Binder design against bacterial IF-3

The target is bacterial translation initiation factor IF-3.

Target sequence: MKPRYSNHEYSKKKALINENIRSKEVRLISDSSQEIVTTQEALRTARNENLDLVCVSTKSDPPICKIMDYGKHLYEQKKKQKLADKKQREAIVDTKEIQFRPATGIGDLKVKAKKVQEFIDDGDKVKLVMKLRGRENAMKDFALEQFHKFVELVENYEYDYKPNIQGNKILAILKKGAIIKNNER

Starting minibinder, 65 residues: SRPEMLDRQKLAVLENYLDYGRLSMAAQLLELMREDAEEPGGMSERNRREYYRLKRRYERQKAAQ

Co-folded model of the target and the binder:
Amino acid sequence: MKPRYSNHEYSKKKALINENIRSKEVRLISDSSQEIVTTQEALRTARNENLDLVCVSTKSDPPICKIMDYGKHLYEQKKKQKLADKKQREAIVDTKEIQFRPATGIGDLKVKAKKVQEFIDDGDKVKLVMKLRGRENAMKDFALEQFHKFVELVENYEYDYKPNIQGNKILAILKKGAIIKNNER
Amino acid sequence: SRPEMLDRQKLAVLENYLDYGRLSMAAQLLELMREDAEEPGGMSERNRREYYRLKRRYERQKAAQ
């Protein structure tokens, strides 16, 4: 005897598993094959193996399904998420501010770039502020060019916030760049 | 949060097992979730209440077997 149909009005996202899959057929995939079978056949197979029929995509017709232990899958996902959250909290990121001008001399730029590099290497974010005064405000292309010349002195970075003009300033935030996979032999 | 959403999904799976008499699967999932249900902060208060509600339902269904 079938149990009562679950009430979707609970606002829970229903897992599209087992008897919740309403299509007549499914595209059942594995590592090595795929085939279209009836939903009832797929359910029998999953049940015989003490597993679940899990809908992994509804974008196709018939929907794409896999057979797996879904409860264990979700448990492992939570464990992964908790570990990722812990690593994020342990990697405390502090934002350091470095200011300069379009006309800052090369010696001073090198000193500031070395500081930026040290902060980034330590895992800090760096807020770069180029202040514009007087005629510099009217010469935004020149100011942006000088901004980019400064960041060329810094290595292994990504923008957390791309250079943007805000009033009389150009702002950017740098962070440590992603590790690039080595393709050399 | 994503951890809270994952707990809600596991509880929905557990309810599916109980609805359809898959008591062996229900028992396994209850045990996988046990530490999080017992640990302070391991799951939300709402999800913890649902966990124990379904655990009691499992125990009744098992006793009737």
């Amino acid at each position: 005897m079938k149990p009562r149909y679950s009430n979707h009005e609970y606002s829970k996202k229903k897992a599209l598993i087992n008897e919740n899959i309403r299509s007549k057929e499914v595209r059942l995939i594995s590592d090595s094959s795929q085939e279209i079978v009836t939903t009832q056949e797929a359910l029998r197979t999953a049940r015989n193996e003490n597993l679940d029929l899990v809908c992994v995509s509804t974008k196709s017709d018939p929907p794409i399904c896999k057979i797996m232990d879904y409860g264990k899958h979700l448990y492992e996902q939570k464990k992964k998420q908790k570990l990722a959250d812990k690593k994020q909290r342990e990697a405390i990121v502090d934002t350091k501010e470095i200011q300069f001008r379009p006309a800052t001399g090369i010696g001073d730029l090198k000193v500031k770039a070395k500081k930026v590099q040290e902060f980034i290497d330590d895992g800090d974010k760096v807020k770069l502020v180029m202040k514009l005064r007087g005629r510099e405000n009217a010469m935004k292309d020149f100011a942006l060019e000088q901004f980019h010349k400064f960041v060329e002195l810094v290595e292994n970075y990504e923008y957390d916030y791309k250079p943007n003009i805000q009033g009389n300033k150009i702002l950017a935030i740098l962070k440590k760049g992603a590790i690039i996979k080595n393709n050399e032999r | 949060s994503r951890p809270e959403m994952l707990d809600r999904q596991k509880l929905a799976v557990l309810e599916n097992y109980l609805d359809y008499g898959r008591l062996s699967m229900a028992a396994q999932l209850l045990e996988l979730m046990r530490e999080d249900a017992e640990e302070p902060g391991g799951m939300s208060e709402r999800n913890r209440r649902e966990y124990y509600r379904l655990k009691r339902r499992y125990e009744r269904q098992k006793a009737a077997q």

Every structure and binding outcome here is predicted, and none has been measured.

The first step is S24R/Q28R, in the binder's second helix. Relative to the starting design, it strengthens the predicted interaction. S24 has no steady partner, and R24 only grazes target N50. Q28 brushes target D69, whereas R28 forms a salt bridge with it, despite lying near the positive target K72. That bridge is a plausible source of the gain, but the mutations are not tested separately. This variant becomes the current lead.

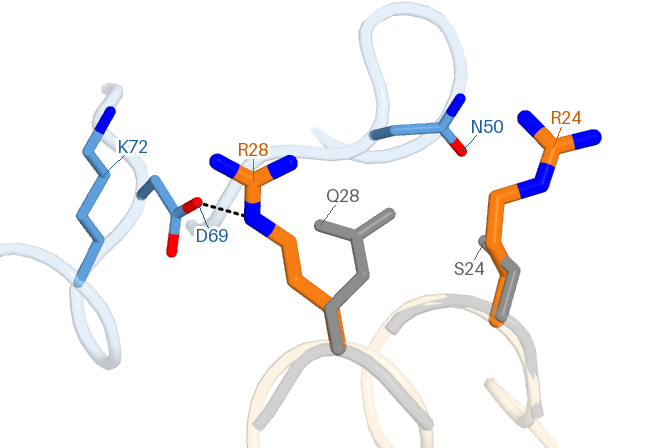
S24R/Q28R beside target N50, D69 and K72, with old side chains gray, new ones orange and target residues blue. The close-ups each come from a single predicted structure, whose polar contacts are dashed; the text counts only contacts that most of the models share.

Next comes Y17D/D36N, and the predicted verdict is a severely impaired binder. In the current lead, Y17 on the first helix lies against target D52 and hydrogen-bonds to it, while D36 on the second helix pairs with target K78. The variant has no reliable placement on the target. Aspartate could repel D52 and asparagine gives up a salt bridge, so either may be responsible.

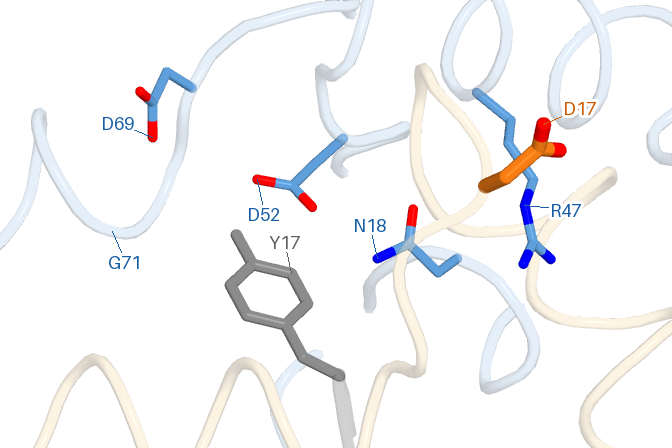
Y17D, laid onto the earlier pose, near target N18, R47 and D52.

With R22N, predicted binding deteriorates sharply versus the current lead. R22, in the loop between the first two helices, forms a salt bridge with target D52, hydrogen-bonds to the backbone of target L51 and rests against the like-charged target R47. With asparagine, the binding geometry becomes uncertain. A short, neutral side chain probably lacks both the reach and the charge for this role.

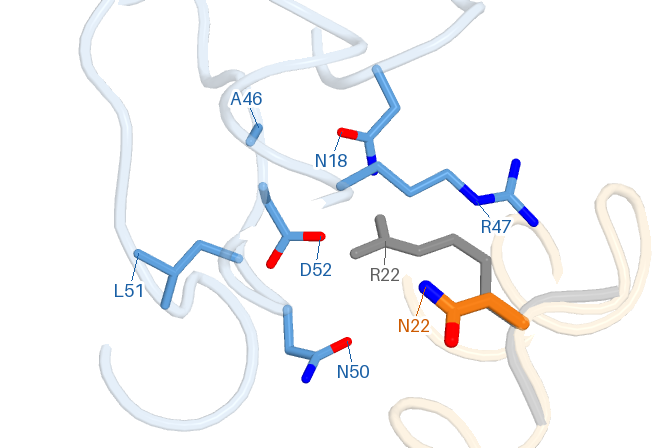
R22N, laid onto the earlier pose, near target R47, L51 and D52.

Relative to the current lead, Y17K makes the predicted interaction much weaker. Lysine might seem a natural partner for target D52, yet no dependable complex emerges. A favorable charge apparently cannot replace tyrosine's broad ring and hydroxyl.

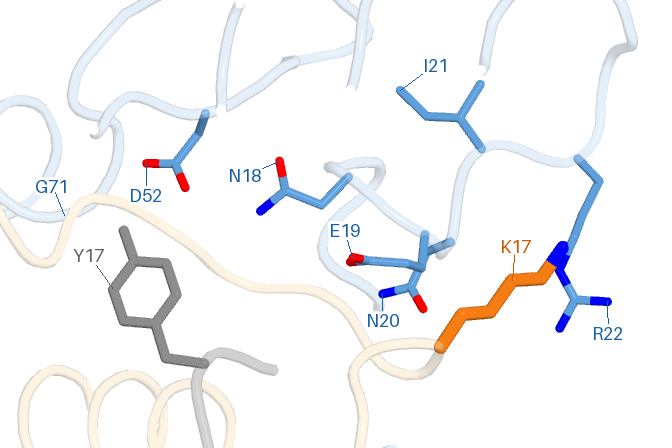
Y17K, laid onto the earlier pose, near target N18, E19 and D52.

For Y17A, the computed verdict is a greatly impaired binder. Alanine removes the packing and hydrogen bond to target D52 without adding charge, and the placement is again uncertain. Taken with Y17K, this suggests that losing the tyrosine is itself the problem.

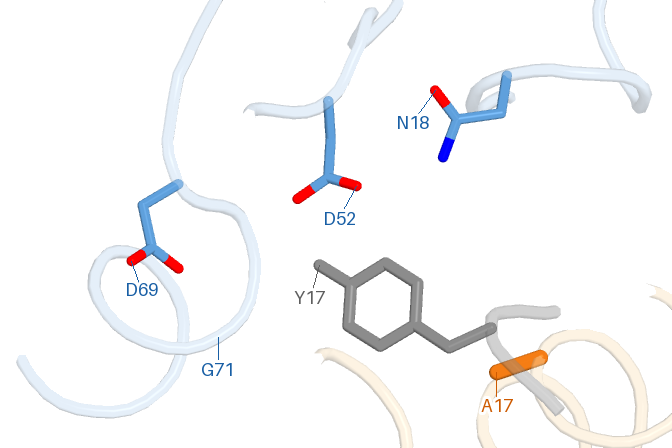
Y17A near target N18, D52 and D69.

With N16D, modelled binding deteriorates versus the current lead. N16, on the first helix, touches target I17 and hydrogen-bonds to target N18. D16 trades these for a salt bridge with target K14. Elsewhere, binder M25 gains contact with target L51 and binder R28 bonds to the backbone of target N50, while binder P3 and Q9 lose target K82 and L74, respectively. The new bridge seems not to repay what is lost, and N16 stays.

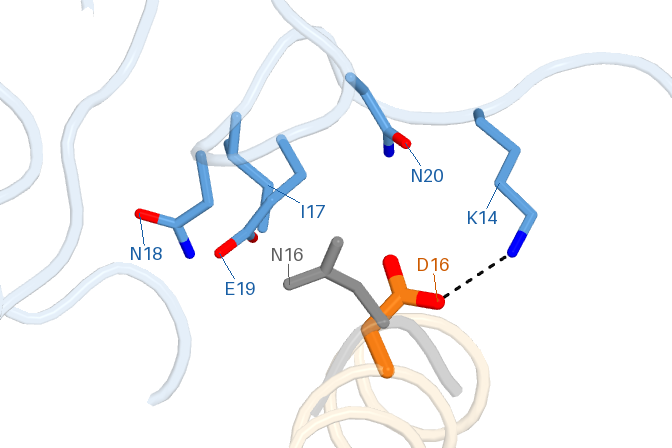
N16D near target K14, I17 and N18.

Relative to the current lead, R2M/L32K weakens the predicted interaction greatly. R2, at the start of the first helix, rests on target Q81, and L32, on the second, lies against target K72 and Y75. The variant has no well-defined position. Putting lysine beside K72 in place of a nonpolar contact looks unfavorable, but its effect cannot be separated from that of R2M.

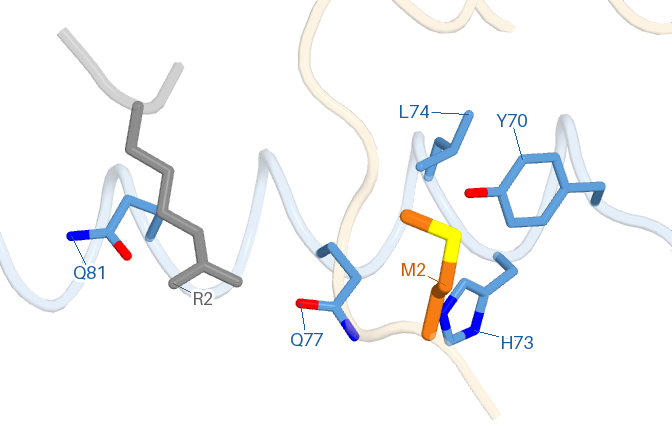
R2M, laid onto the earlier pose, near target Q77 and Q81.

For D19V/E50F, the predicted verdict is a badly impaired binder. Neither D19 in the first helix nor E50 in the third has a steady partner on the target, yet the variant cannot be placed reliably. The contacts do not explain this result.

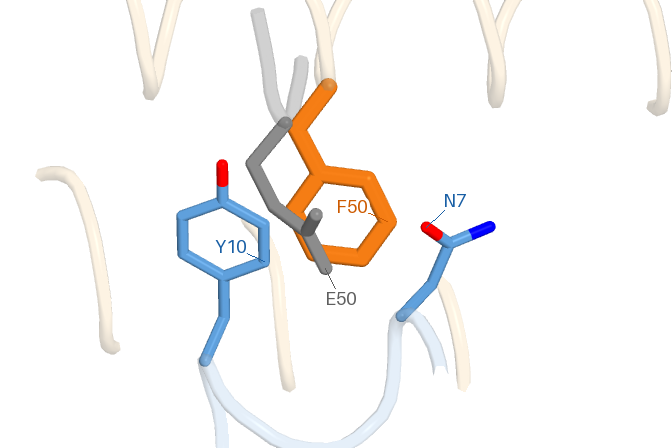
E50F with target N7 and Y10.

With L6Q, computed binding falls steeply versus the current lead. L6, on the first helix, nestles against target Q77 and K78, and glutamine leaves the complex poorly defined. Polar residues such as these still have hydrocarbon stems, which probably suit leucine better than an amide.

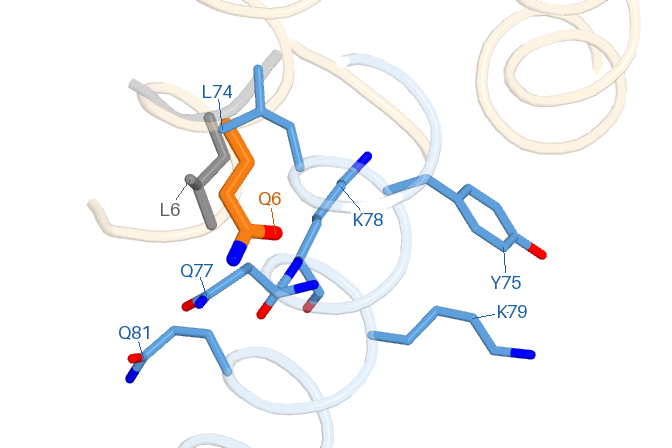
L6Q, laid onto the earlier pose, near target Q77 and K78.

Relative to the current lead, A12D makes the predicted interaction stronger. Alanine and aspartate at this first-helix position both only skim target K13. Elsewhere, binder R28 gains a hydrogen bond to the backbone of target N50, binder D36 gains a salt bridge with target K82, and binder P3 loses contact with K82. Attraction to nearby lysines may help, though the local contacts do not establish a cause. A12D is carried into the current lead.

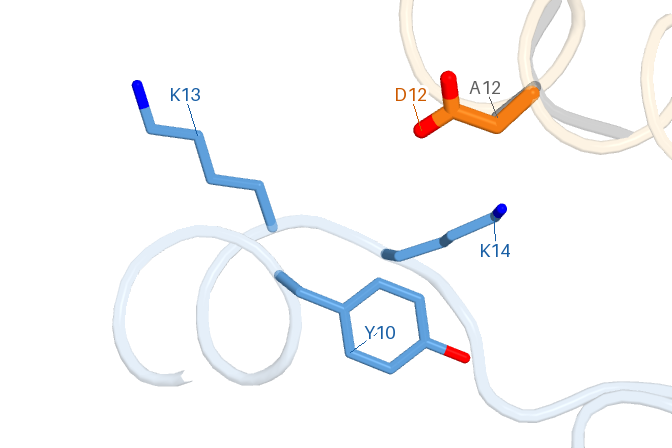
A12D near target Y10, K13 and K14.

For L29Q, the modelled verdict is a heavily impaired binder. L29, on the second helix, covers target G71, and with glutamine no trustworthy arrangement is found. Glycine has no side chain and leaves the helix surface open for close packing. An amide there may be shielded from water without finding hydrogen-bond partners.

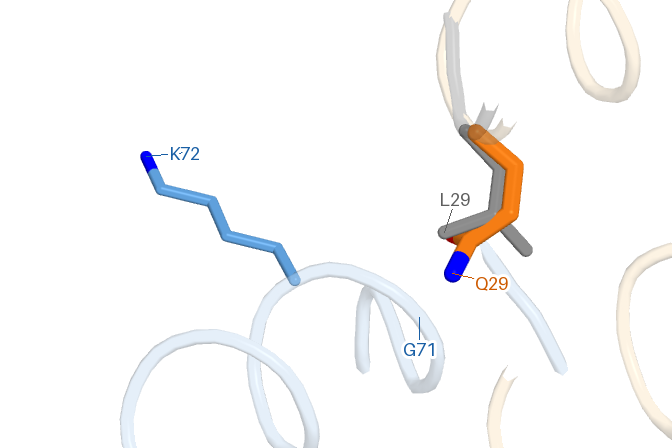
L29Q, laid onto the earlier pose, near target G71 and K72.

With D36M, predicted binding deteriorates drastically versus the current lead. D36 now forms salt bridges with target K78 and K82, which methionine cannot make, and the binder's position becomes uncertain. This points to a need for negative charge, consistent with the earlier variant containing D36N.

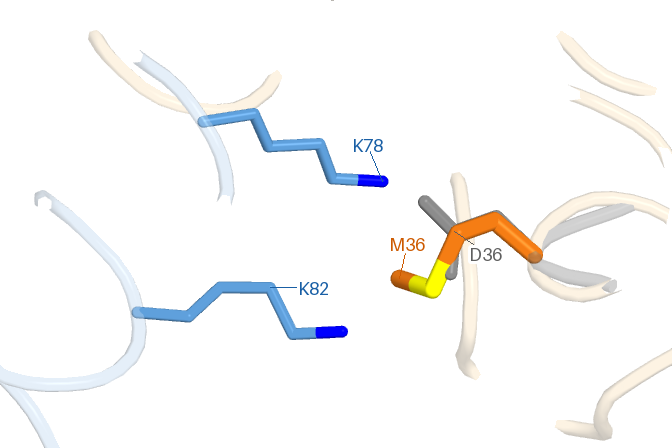
D36M, laid onto the earlier pose, near target K78 and K82.

Relative to the current lead, M25E makes the computed interaction far weaker. M25, early in the second helix, leans on target N50, while the glutamate variant has no reliable placement. The mutation probably costs nonpolar packing and brings a negative charge too near target D52 and D69.

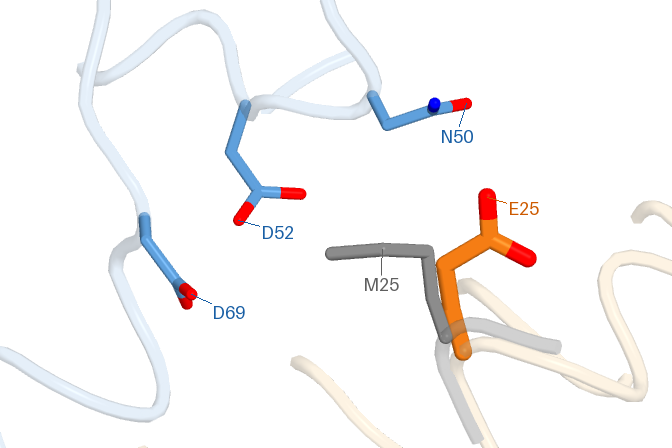
M25E near target N50, D52 and D69.

For L6D/K10W, both in the first helix, the predicted verdict is a strongly impaired binder. D6 loses target Q77 and scarcely reaches target K78. K10 lies against target L74 and Y75, but W10 keeps only L74. Binder R2 also loses target Q81, and binder P3 and D7 lose their packing against K78. This end of the helix seems to loosen, though the blame cannot be divided between the mutations.

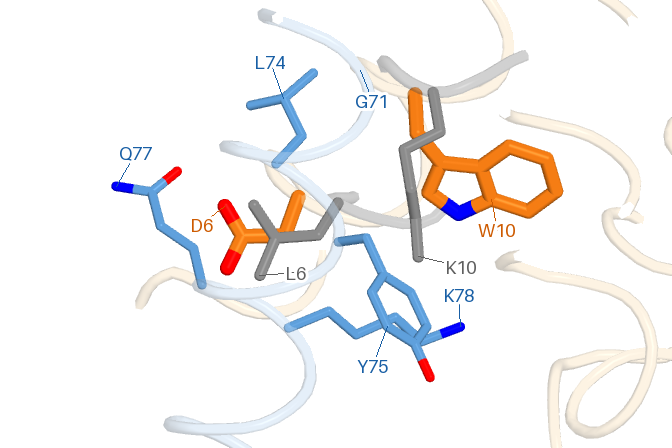
L6D/K10W near target L74, Y75, Q77 and K78.

With L6W, modelled binding drops far below that of the current lead. Tryptophan keeps target Q77 and K78 and adds target L74, but binder R2 loses target Q81, and binder P3 loses both K78 and Q81. The bulky ring may push the helix tip away. Together with L6Q and the variant containing L6D, this suggests that position 6 needs a nonpolar side chain of moderate size.

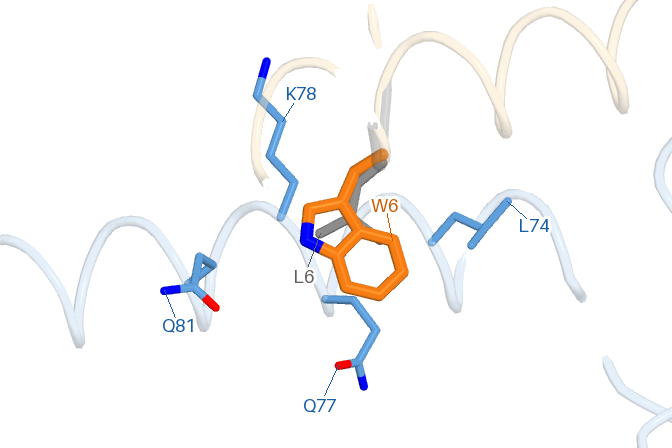
L6W near target L74, Q77, K78 and Q81.

Relative to the current lead, K10M strengthens the predicted interaction. K10 touches target L74 and Y75 but holds its positive charge close to target K78. Methionine keeps the former contacts and also settles against K78. Binder P3 and R22 gain packing with target K82 and R47, respectively, while binder D36 loses its bridge to K82. The likely benefit is removing repulsion while keeping a slender, flexible chain, which the tryptophan tried earlier does not offer. K10M is kept.

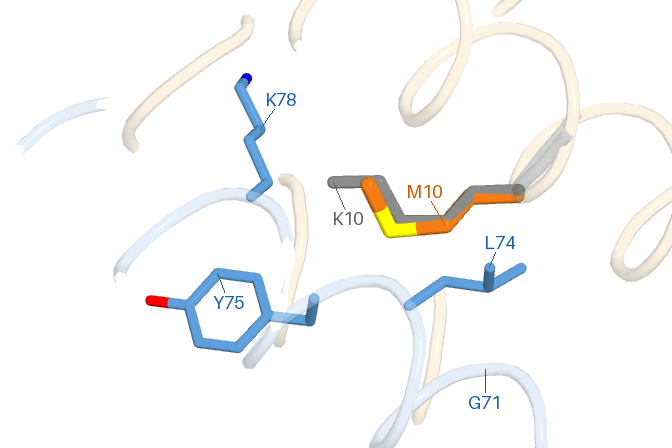
K10M near target L74, Y75 and K78.

The best design overall is therefore K10M/A12D/S24R/Q28R. It is predicted to bind far better than the starting design, with a confidently modelled interface.

Final sequence: SRPEMLDRQMLDVLENYLDYGRLRMAARLLELMREDAEEPGGMSERNRREYYRLKRRYERQKAAQ

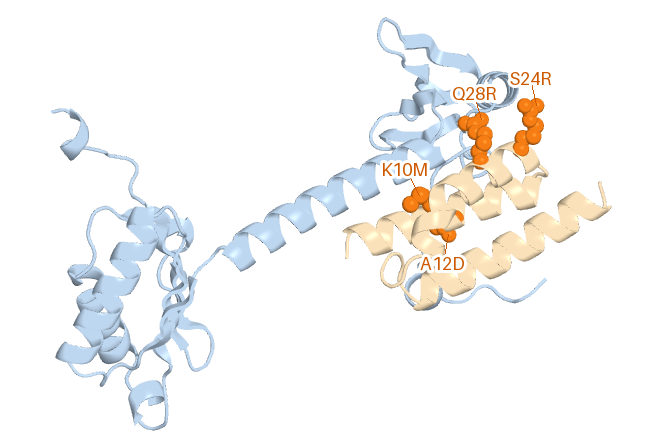
The final complex, with the target pale blue, the binder pale orange and side chains that differ from the start as orange spheres.

Along the target helix running from Y70 to K82, the predictions favor medium-sized nonpolar binder residues: L6 against Q77 and K78, M10 against L74, Y75 and K78, and L29 over G71. Binder L32 also contacts this helix, although it is only changed as part of a pair. The target's lysines here appear to want acidic partners, with binder D7 pairing with K78 and binder D36 with K78 and K79 in the final model.

Around target D52, the predictions favor tyrosine at binder position 17 and arginine at 22, flanked by a neutral N16 on target I17 and N18 and a nonpolar M25 on target N50. They also favor D12 near target K13 and the R24/R28 pair, in which R28 meets target D69.

The predictions argue against polar or bulky residues at binder position 6, a polar one at 29, positive charge at 10, acids at 16 or 25, and losing Y17, R22 or the charge at 36. Even residues without steady target contacts, such as binder D19 and E50, should not be assumed free to change.